Side-chain changes in a minibinder against HxlR

The target was the HTH-type transcriptional activator HxlR from Bacillota.

Target sequence: MIKYNLYHYAISIKYALFRNMVTYCILKVECDKVSLHKKGVKMIEFKGVKYNCSMELTLDVIGGKWKPIIIWHLGKKTMRFNELKRTLSSITQKMLTQQLRSLEEGGLVNRKVYTEIPLKVEYSLTDRGRSLLPILSTLCDWAIDYAKLYENDKARENK

Starting binder sequence: PESYEEQLEKITEMQAEIEEAKDKEERRRLLEEFLKFVEEAEKSAPPEHREVFRQHAKYLRKQLKELE

Modelled complex:
């Protein structure tokens, strides 16, 4: 018959060590889950560039004022260069050229050239560029709600 | 040397500038710059692209004449 006291001590010690290791693993997983409210916190490599967070890649591809706005308008229809420039009235010509080049290099925008005189150039979304439209729509919805909450707060202050 | 695609991009930009010109003097200046660009591009163009630049130059010379 095994001495229950020694056997129970050995089991208790192993259980305590196991609990500590499981607790450590749970805390590490919970720490990583707390980091997951920052969903972009993973290292990724893209075209030889290492990103600490996938949001950094997102911003490199579509970041800044103009790229999301250009994608949004091209989601409505194919547009010519001057149409985009007029729609985005405060953009400079040089900036629009740079943004469109970047979007084309990122595989989000197609440029189609018709060799008529004067030259006709049309811009449209690729399938990949179009895949951003639901995401941008969610951002637009967020902005509408954000503005409404601000107006509601001002109305309460006046009461 | 610029690629053909880069040259078409510059043509697009210069056409946009001309469309936004404020007065006749600015329009003439921009047309002259555009013509100079197209003439240099034609000289260096491979045969398959040369006609595109030649037709643009012809168009621009007509536009300049209409301003006089």
């Amino acid at each position: 018959m095994i001495k229950y006291n020694l056997y129970h001590y050995a089991i208790s010690i192993k259980y305590a060590l196991f609990r500590n290791m499981v607790t450590y693993c749970i805390l590490k997983v919970e720490c990583d889950k707390v980091s997951l409210h920052k969903k972009g916190v993973k290292m990724i490599e893209f075209k030889g560039v290492k990103y600490n967070c996938s949001m950094e890649l997102t911003l490199d591809v579509i970041g800044g004022k103009w790229k999301p706005i250009i994608i949004w308008h091209l989601g409505k229809k194919t547009m010519r260069f001057n149409e985009l420039k007029r729609t985005l009235s405060s953009i400079t010509q040089k900036m629009l050229t740079q943004q469109l080049r970047s979007l084309e290099e990122g595989g989000l925008v197609n440029r189609k050239v018709y060799t008529e005189i004067p030259l006709k150039v049309e811009y449209s979304l690729t399938d990949r560029g179009r895949s951003l439209l639901p995401i941008l729509s969610t951002l637009c919805d967020w902005a509408i709600d954000y503005a409404k909450l601000y107006e509601n707060d001002k109305a309460r202050e006046n009461k | 040397p610029e690629s053909y695609e880069e040259q078409l991009e510059k043509i697009t930009e210069m056409q946009a500038e001309i469309e936004e010109a404020k007065d006749k003097e600015e329009r003439r200046r921009l047309l002259e710059e555009f013509l100079k660009f197209v003439e240099e591009a034609e000289k260096s163009a491979p045969p398959e692209h040369r006609e595109v630049f030649r037709q643009h130059a012809k168009y621009l010379r007509k536009q300049l004449k209409e301003l006089e």

All structures and binding outcomes described here were computed, and none was measured.

Round 1 changed binder Val52 to Tyr, which the model predicted would greatly strengthen the interface. Valine, in helix 3, had only grazed Thr115 and Ile117 in a target loop. Tyrosine packed against both and against Glu116, and hydrogen bonded to the Glu116 backbone. Its reach and polar tip probably outweighed the packing lost at binder Leu8, Gln55 and His56. This design became the parent, the basis for further changes and comparisons.

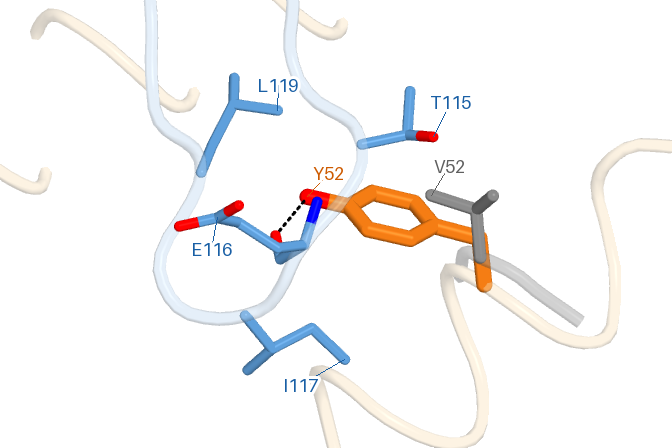
Val52 to Tyr beside target Thr115, Glu116, Ile117 and Leu119, with the old side chain gray, the new one orange and target residues blue. Dashes in these pictures mark polar contacts in a single prediction; the discussion ignores those that don't recur across predictions.

In round 2, Thr12 to Leu and His56 to Tyr together pushed predicted binding upward. In helix 1, Thr12 had touched only target Phe81, whereas leucine also reached Leu119 and Val121, a greasy patch suited to a nonpolar side chain. In helix 3, Tyr56 kept the histidine's contact with target Ile117 and added Pro118. Either gain could have been responsible, and both changes were carried forward.

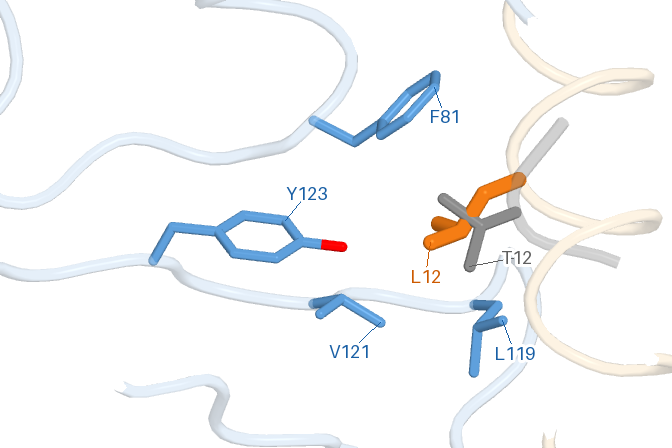
Thr12 to Leu beside target Phe81, Leu119, Val121 and Tyr123.

Round 3 combined Leu8 to Lys with Glu19 to Leu, and this form was predicted to perform worse than the parent. Lys8 still packed on target Leu119 and added a hydrogen bond to Thr115. Leu19 merely rested against target Asn82, giving up the glutamate's hydrogen bond to it and a salt bridge to Arg86. Binder Leu12 also left target Phe81. Any of these losses may have mattered, and the pair was dropped.

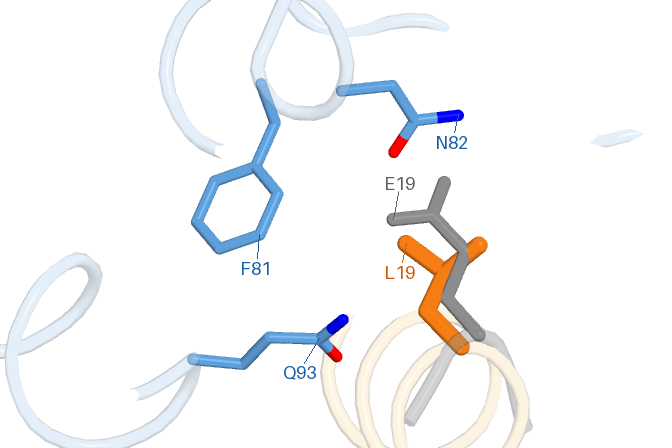
Glu19 to Leu near target Phe81, Asn82 and Gln93, with the old binder laid onto the new pose.

With Gln15 to Lys and Tyr56 to Gln in round 4, the binder was expected to bind much less readily. Gln15, in helix 1, had packed on target Pro118 and Leu119 and hydrogen bonded to the Leu119 backbone. Lysine retained only the Pro118 contact, while Gln56 touched Ile117 but not Pro118. Both changes thinned the contact with the same loop, a plausible cause of the decline, and neither was kept.

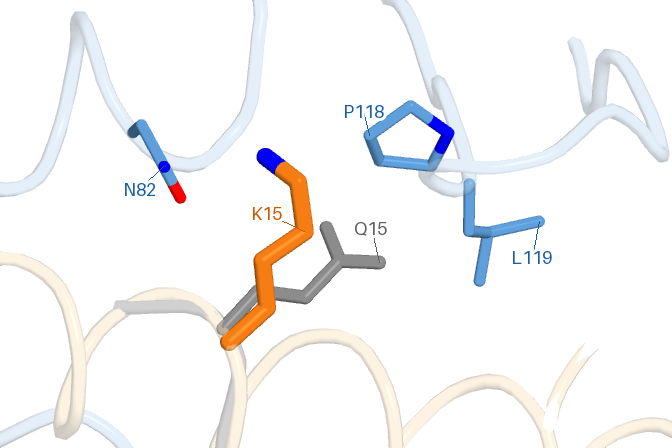
Gln15 to Lys beside target Asn82, Pro118 and Leu119.

Owing to Glu9 to Asn and Tyr56 to Arg in round 5, the modelled complex weakened. In helix 1, neutral Asn9 stayed against target Thr97 but exchanged a salt bridge with Arg101 for a hydrogen bond to Arg111. Arg56 reached only target Ile117, and binder Tyr59 also lost its contact with Pro118. The cost may have come from the missing charge, the reduced loop packing or both. The parent was retained.

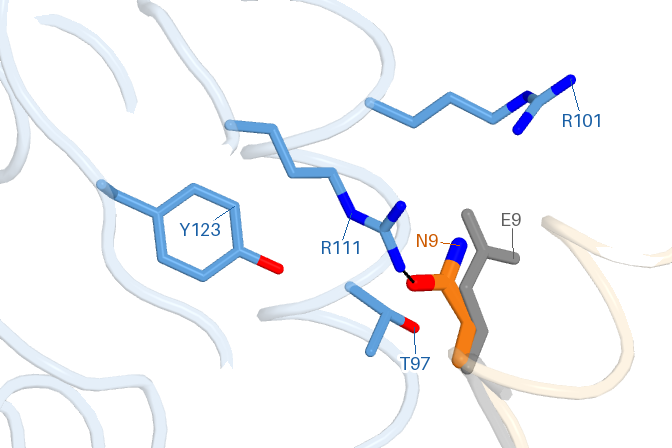
Glu9 to Asn among target Thr97, Arg101, Arg111 and Tyr123.

For round 6, the model indicated that Glu5 to Ser left the interface about as strong as before. Near the start of helix 1, the salt bridge to target Arg111 became a hydrogen bond to the same residue. A neutral polar group therefore seemed sufficient here, but it offered no advantage and Glu5 stayed.

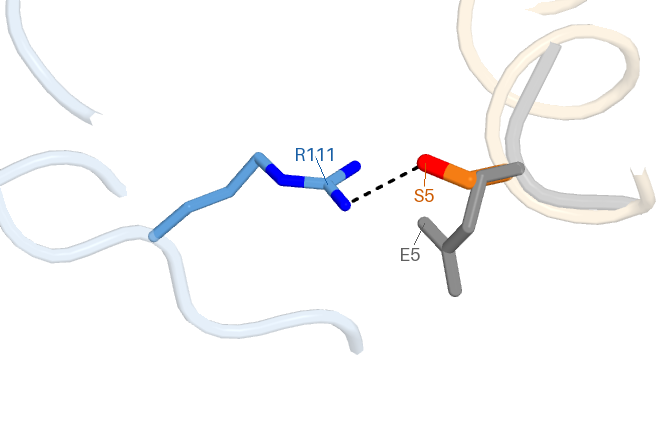
Glu5 to Ser beside target Arg111.

In round 7, Glu13 to Gln and Tyr56 to Ile drove predicted binding sharply downward. Gln13 kept the hydrogen bond to target Thr97 and the packing on Gln93, but no longer packed on Lys94 or Thr97. Ile56 held only target Ile117, and binder Tyr59 again lost Pro118. Removing an acid near a lysine and a ring from the loop could each have hurt. Both changes were discarded.

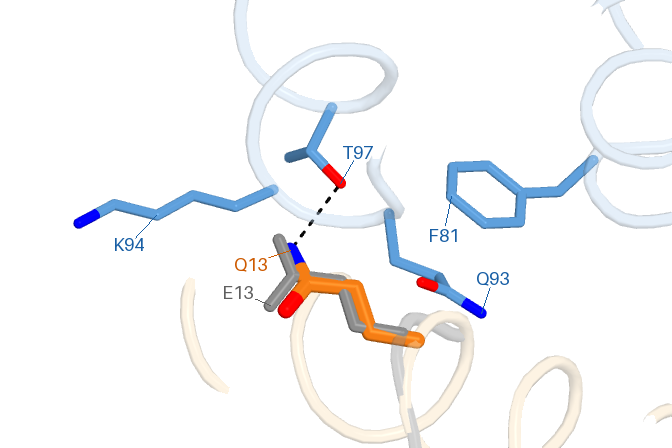
Glu13 to Gln near target Phe81, Gln93, Lys94 and Thr97.

The Glu19 to Pro form of round 8 performed worse than the parent in the prediction. Proline made no stable contact with the target, forfeiting the bonds to Asn82 and Arg86, and binder Ala16 and Glu17 stopped packing on target Gln93. Proline lacks a backbone amide hydrogen, so it may also have disturbed helix 1. The parent kept Glu19.

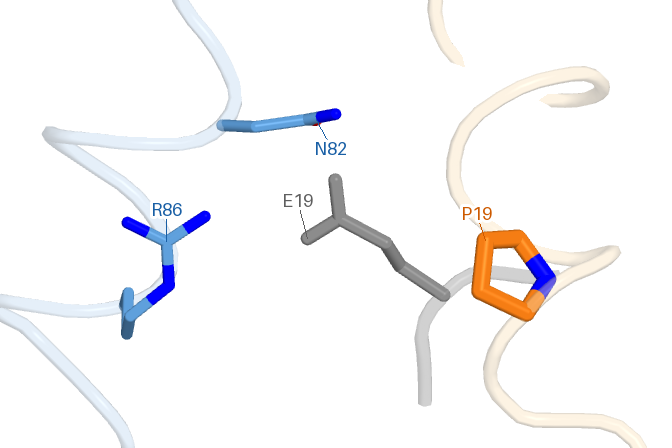
Glu19 to Pro near target Asn82 and Arg86.

After Ala16 to Val in round 9, the binder was predicted to bind about as before. Alanine, in helix 1, had packed on target Phe81 and Gln93, and the bulkier valine added Asn82 and Lys85. Binder Glu17 and Glu20, however, lost their contacts with Gln93, which may have cancelled the gain. The change was not adopted in this round.

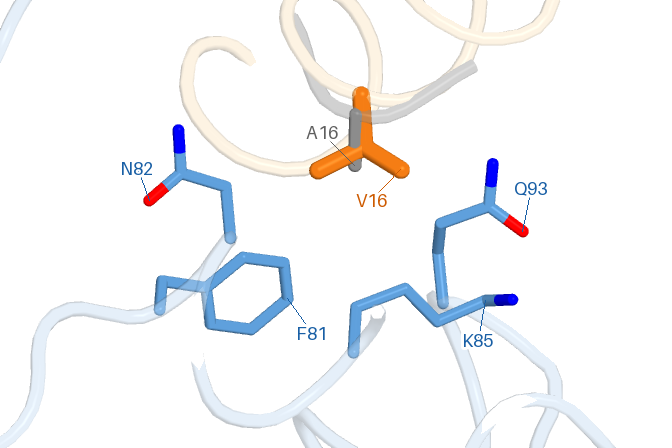
Ala16 to Val among target Phe81, Asn82, Lys85 and Gln93.

With Glu9 to Asp and Ala16 to Val together in round 10, the modelled complex strengthened. The shorter acid kept its contacts with target Thr97 and Arg101 and formed a further salt bridge with Arg111. Val16 packed as in round 9, and binder Leu8 regained target Val113. Since valine alone had made little difference, Asp9 probably supplied the gain, although it may have needed Val16 to do so. This design became the parent.

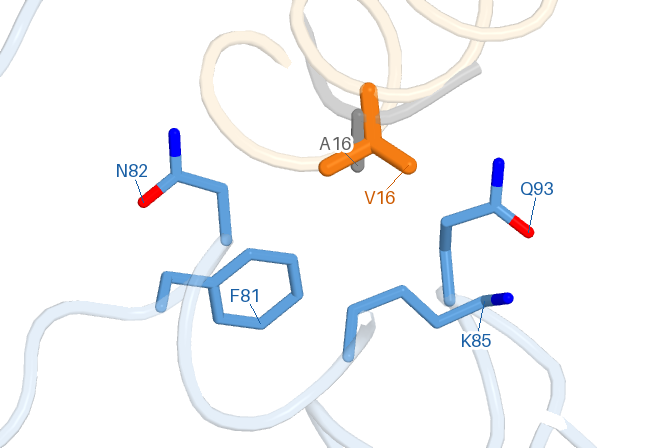
Ala16 to Val, made alongside Glu9 to Asp, with target Phe81, Asn82, Lys85 and Gln93.

In round 11, the model predicted that Leu8 to Tyr and Glu13 to Arg weakened the interface. Tyr8 added target Thr115 to the leucine's contacts with Val113 and Leu119. Arg13 added target Phe81 while keeping Gln93 and the hydrogen bond to Thr97. These contacts did not explain the decline, though a positive charge near target Lys94 may have been unfavorable. Neither change was kept.

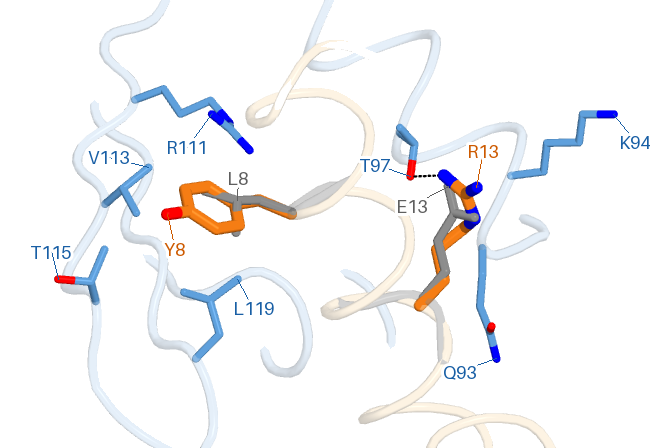
Glu13 to Arg and Leu8 to Tyr with target Gln93, Lys94, Thr97, Arg111, Val113, Thr115 and Leu119.

Glu13 to Asp and Glu17 to Phe, in round 12, pushed computed binding far down. Asp13 kept its charge but lost the hydrogen bond to target Thr97, retaining only a hydrogen bond to Gln93 that involved the backbone. Phe17 packed on Gln93, which the glutamate had hardly reached. Binder Leu8, Asp9 and Leu12 lost packing on target Val113, Thr97 and Leu119, respectively, suggesting that helix 1 sat less snugly. The pair was rejected.

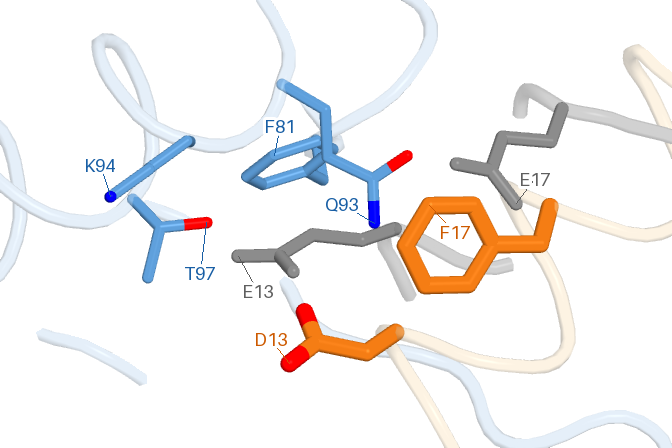
Glu13 to Asp and Glu17 to Phe near target Phe81, Gln93, Lys94 and Thr97.

Round 13 introduced Gln55 to Arg and Tyr56 to Phe, a form expected to perform on a par with the parent. In helix 3, Arg55 packed on target Ile117, which glutamine had only brushed. Phe56 kept Ile117 but lost Pro118. That contact and the tyrosine hydroxyl thus appeared dispensable when a ring remained, unless Arg55 compensated. The parent was unchanged.

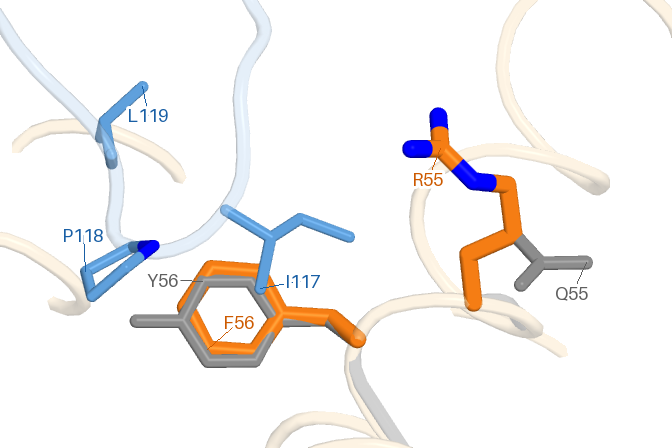
Tyr56 to Phe and Gln55 to Arg beside target Ile117, Pro118 and Leu119.

Carrying Glu5 to Ile and Leu12 to Tyr, the round 14 binder was predicted to bind far less readily. Ile5 lost the salt bridge to target Arg111 and found no lasting replacement. Tyr12 touched the same target residues as leucine, Phe81, Leu119 and Val121. Binder Asp9 lost target Thr97 and Arg101, and binder Glu13 left Gln93 and paired with Arg101. The larger ring may have displaced helix 1, but its effect could not be separated from that of Ile5. Both were dropped.

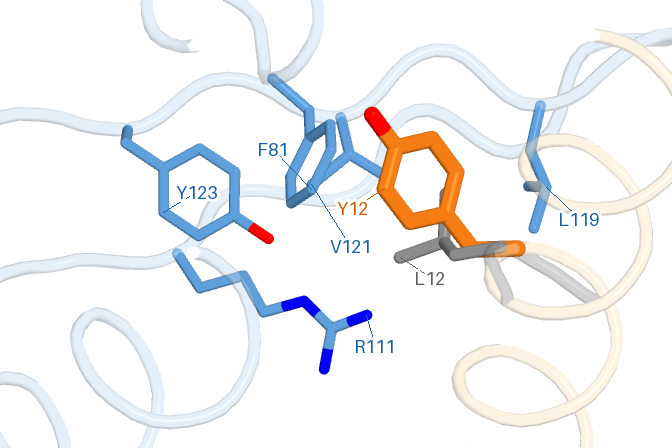
Leu12 to Tyr among target Phe81, Arg111, Leu119, Val121 and Tyr123, with the old binder laid onto the new pose.

Owing to Leu12 to Thr and Tyr52 to Ile in round 15, the predicted complex weakened greatly. Thr12 reached only target Phe81, and Ile52 only Thr115, without the hydrogen bond to the Glu116 backbone. Binder Tyr56 gained packing and a hydrogen bond at target Leu119, apparently too little to offset smaller side chains at two sites. The parent stood.

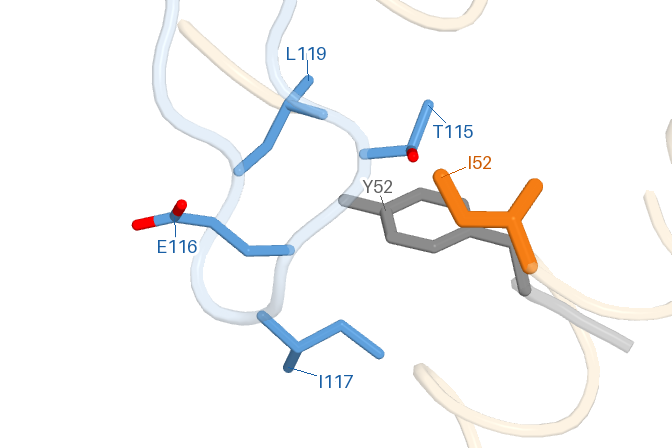
Tyr52 to Ile beside target Thr115, Glu116, Ile117 and Leu119.

According to the model, Tyr52 to His and Tyr56 to Ile greatly weakened the interface in round 16. His52 packed only on target Thr115, so its smaller ring did not reproduce tyrosine's contacts with Glu116 and Ile117. Ile56 kept target Ile117, but both it and binder Tyr59 missed Pro118. Helix 3 had probably lost too much of its hold on the loop, and neither change was retained.

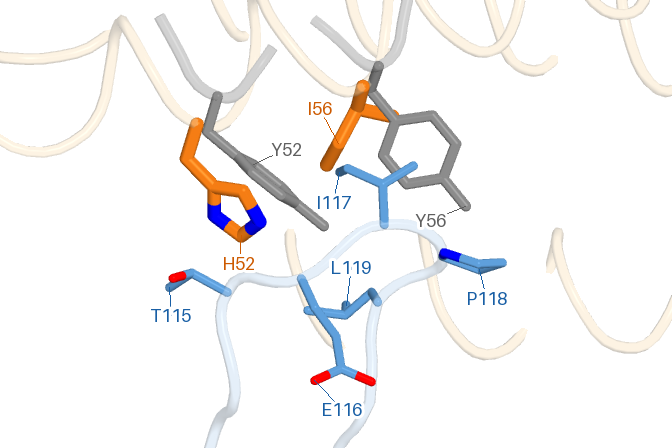
Tyr52 to His and Tyr56 to Ile along target Thr115, Glu116, Ile117, Pro118 and Leu119.

In round 17, Val16 to Lys and Tyr52 to Glu lowered predicted binding steeply. Lys16 hydrogen bonded to target Gln93 and Thr97 but gave up packing on Asn82 and Lys85. Glu52 replaced all of tyrosine's loop contacts with a hydrogen bond to target Thr115, and binder Glu5 lost its salt bridge to Arg111. The new polar contacts, including one from binder Tyr56 to target Leu119, seemed a poor substitute. The pair was discarded.

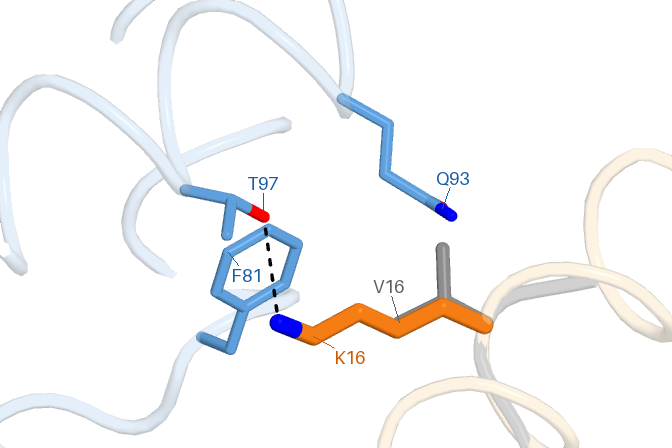
Val16 to Lys near target Phe81, Gln93 and Thr97, with the old binder laid onto the new pose.

The best design overall came from round 10 and carried Glu9 to Asp, Thr12 to Leu, Ala16 to Val, Val52 to Tyr and His56 to Tyr. It was predicted to bind far better than the starting binder, with a confidently modelled interface.

Final binder sequence: PESYEEQLDKILEMQVEIEEAKDKEERRRLLEEFLKFVEEAEKSAPPEHREYFRQYAKYLRKQLKELE

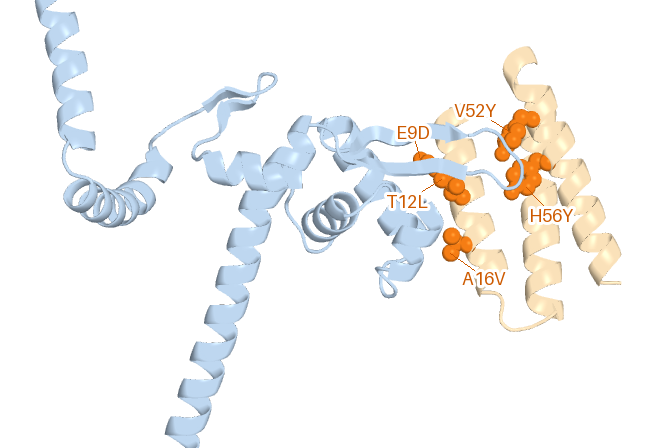
The final complex, with the target pale blue, the binder pale orange and the side chains that differ from the start shown as orange spheres.

The predictions favored aromatic cover of the target loop from Thr115 to Leu119. The clearest case was binder Tyr52, which combined packing with a hydrogen bond to the target backbone. Tyr56 and Tyr59 covered target Ile117 and Pro118, and Phe appeared tolerable at binder position 56. On helix 1, the favored design placed aliphatic Leu8, Ile11 and Leu12 around target Leu119, with Leu12 also reaching Phe81 and Val121, and compact Val16 beside Phe81. Binder Gln15 bonded to the target Leu119 backbone.

Around this core, the predictions favored acids facing the target's basic and polar residues: Asp9 for Arg101 and Arg111, Glu13 for Thr97, and Glu5 for Arg111, where serine also served. Binder Glu19 was worth keeping on the evidence of rounds 3 and 8, although the final model showed a salt bridge from Glu20 to target Lys85 in that region instead. The changes to avoid were proline within helix 1 and, less certainly because they were tested in pairs, replacing Tyr52, removing the ring at position 56, moving away from leucine at position 12, and adding positive charge along the binding face of helix 1.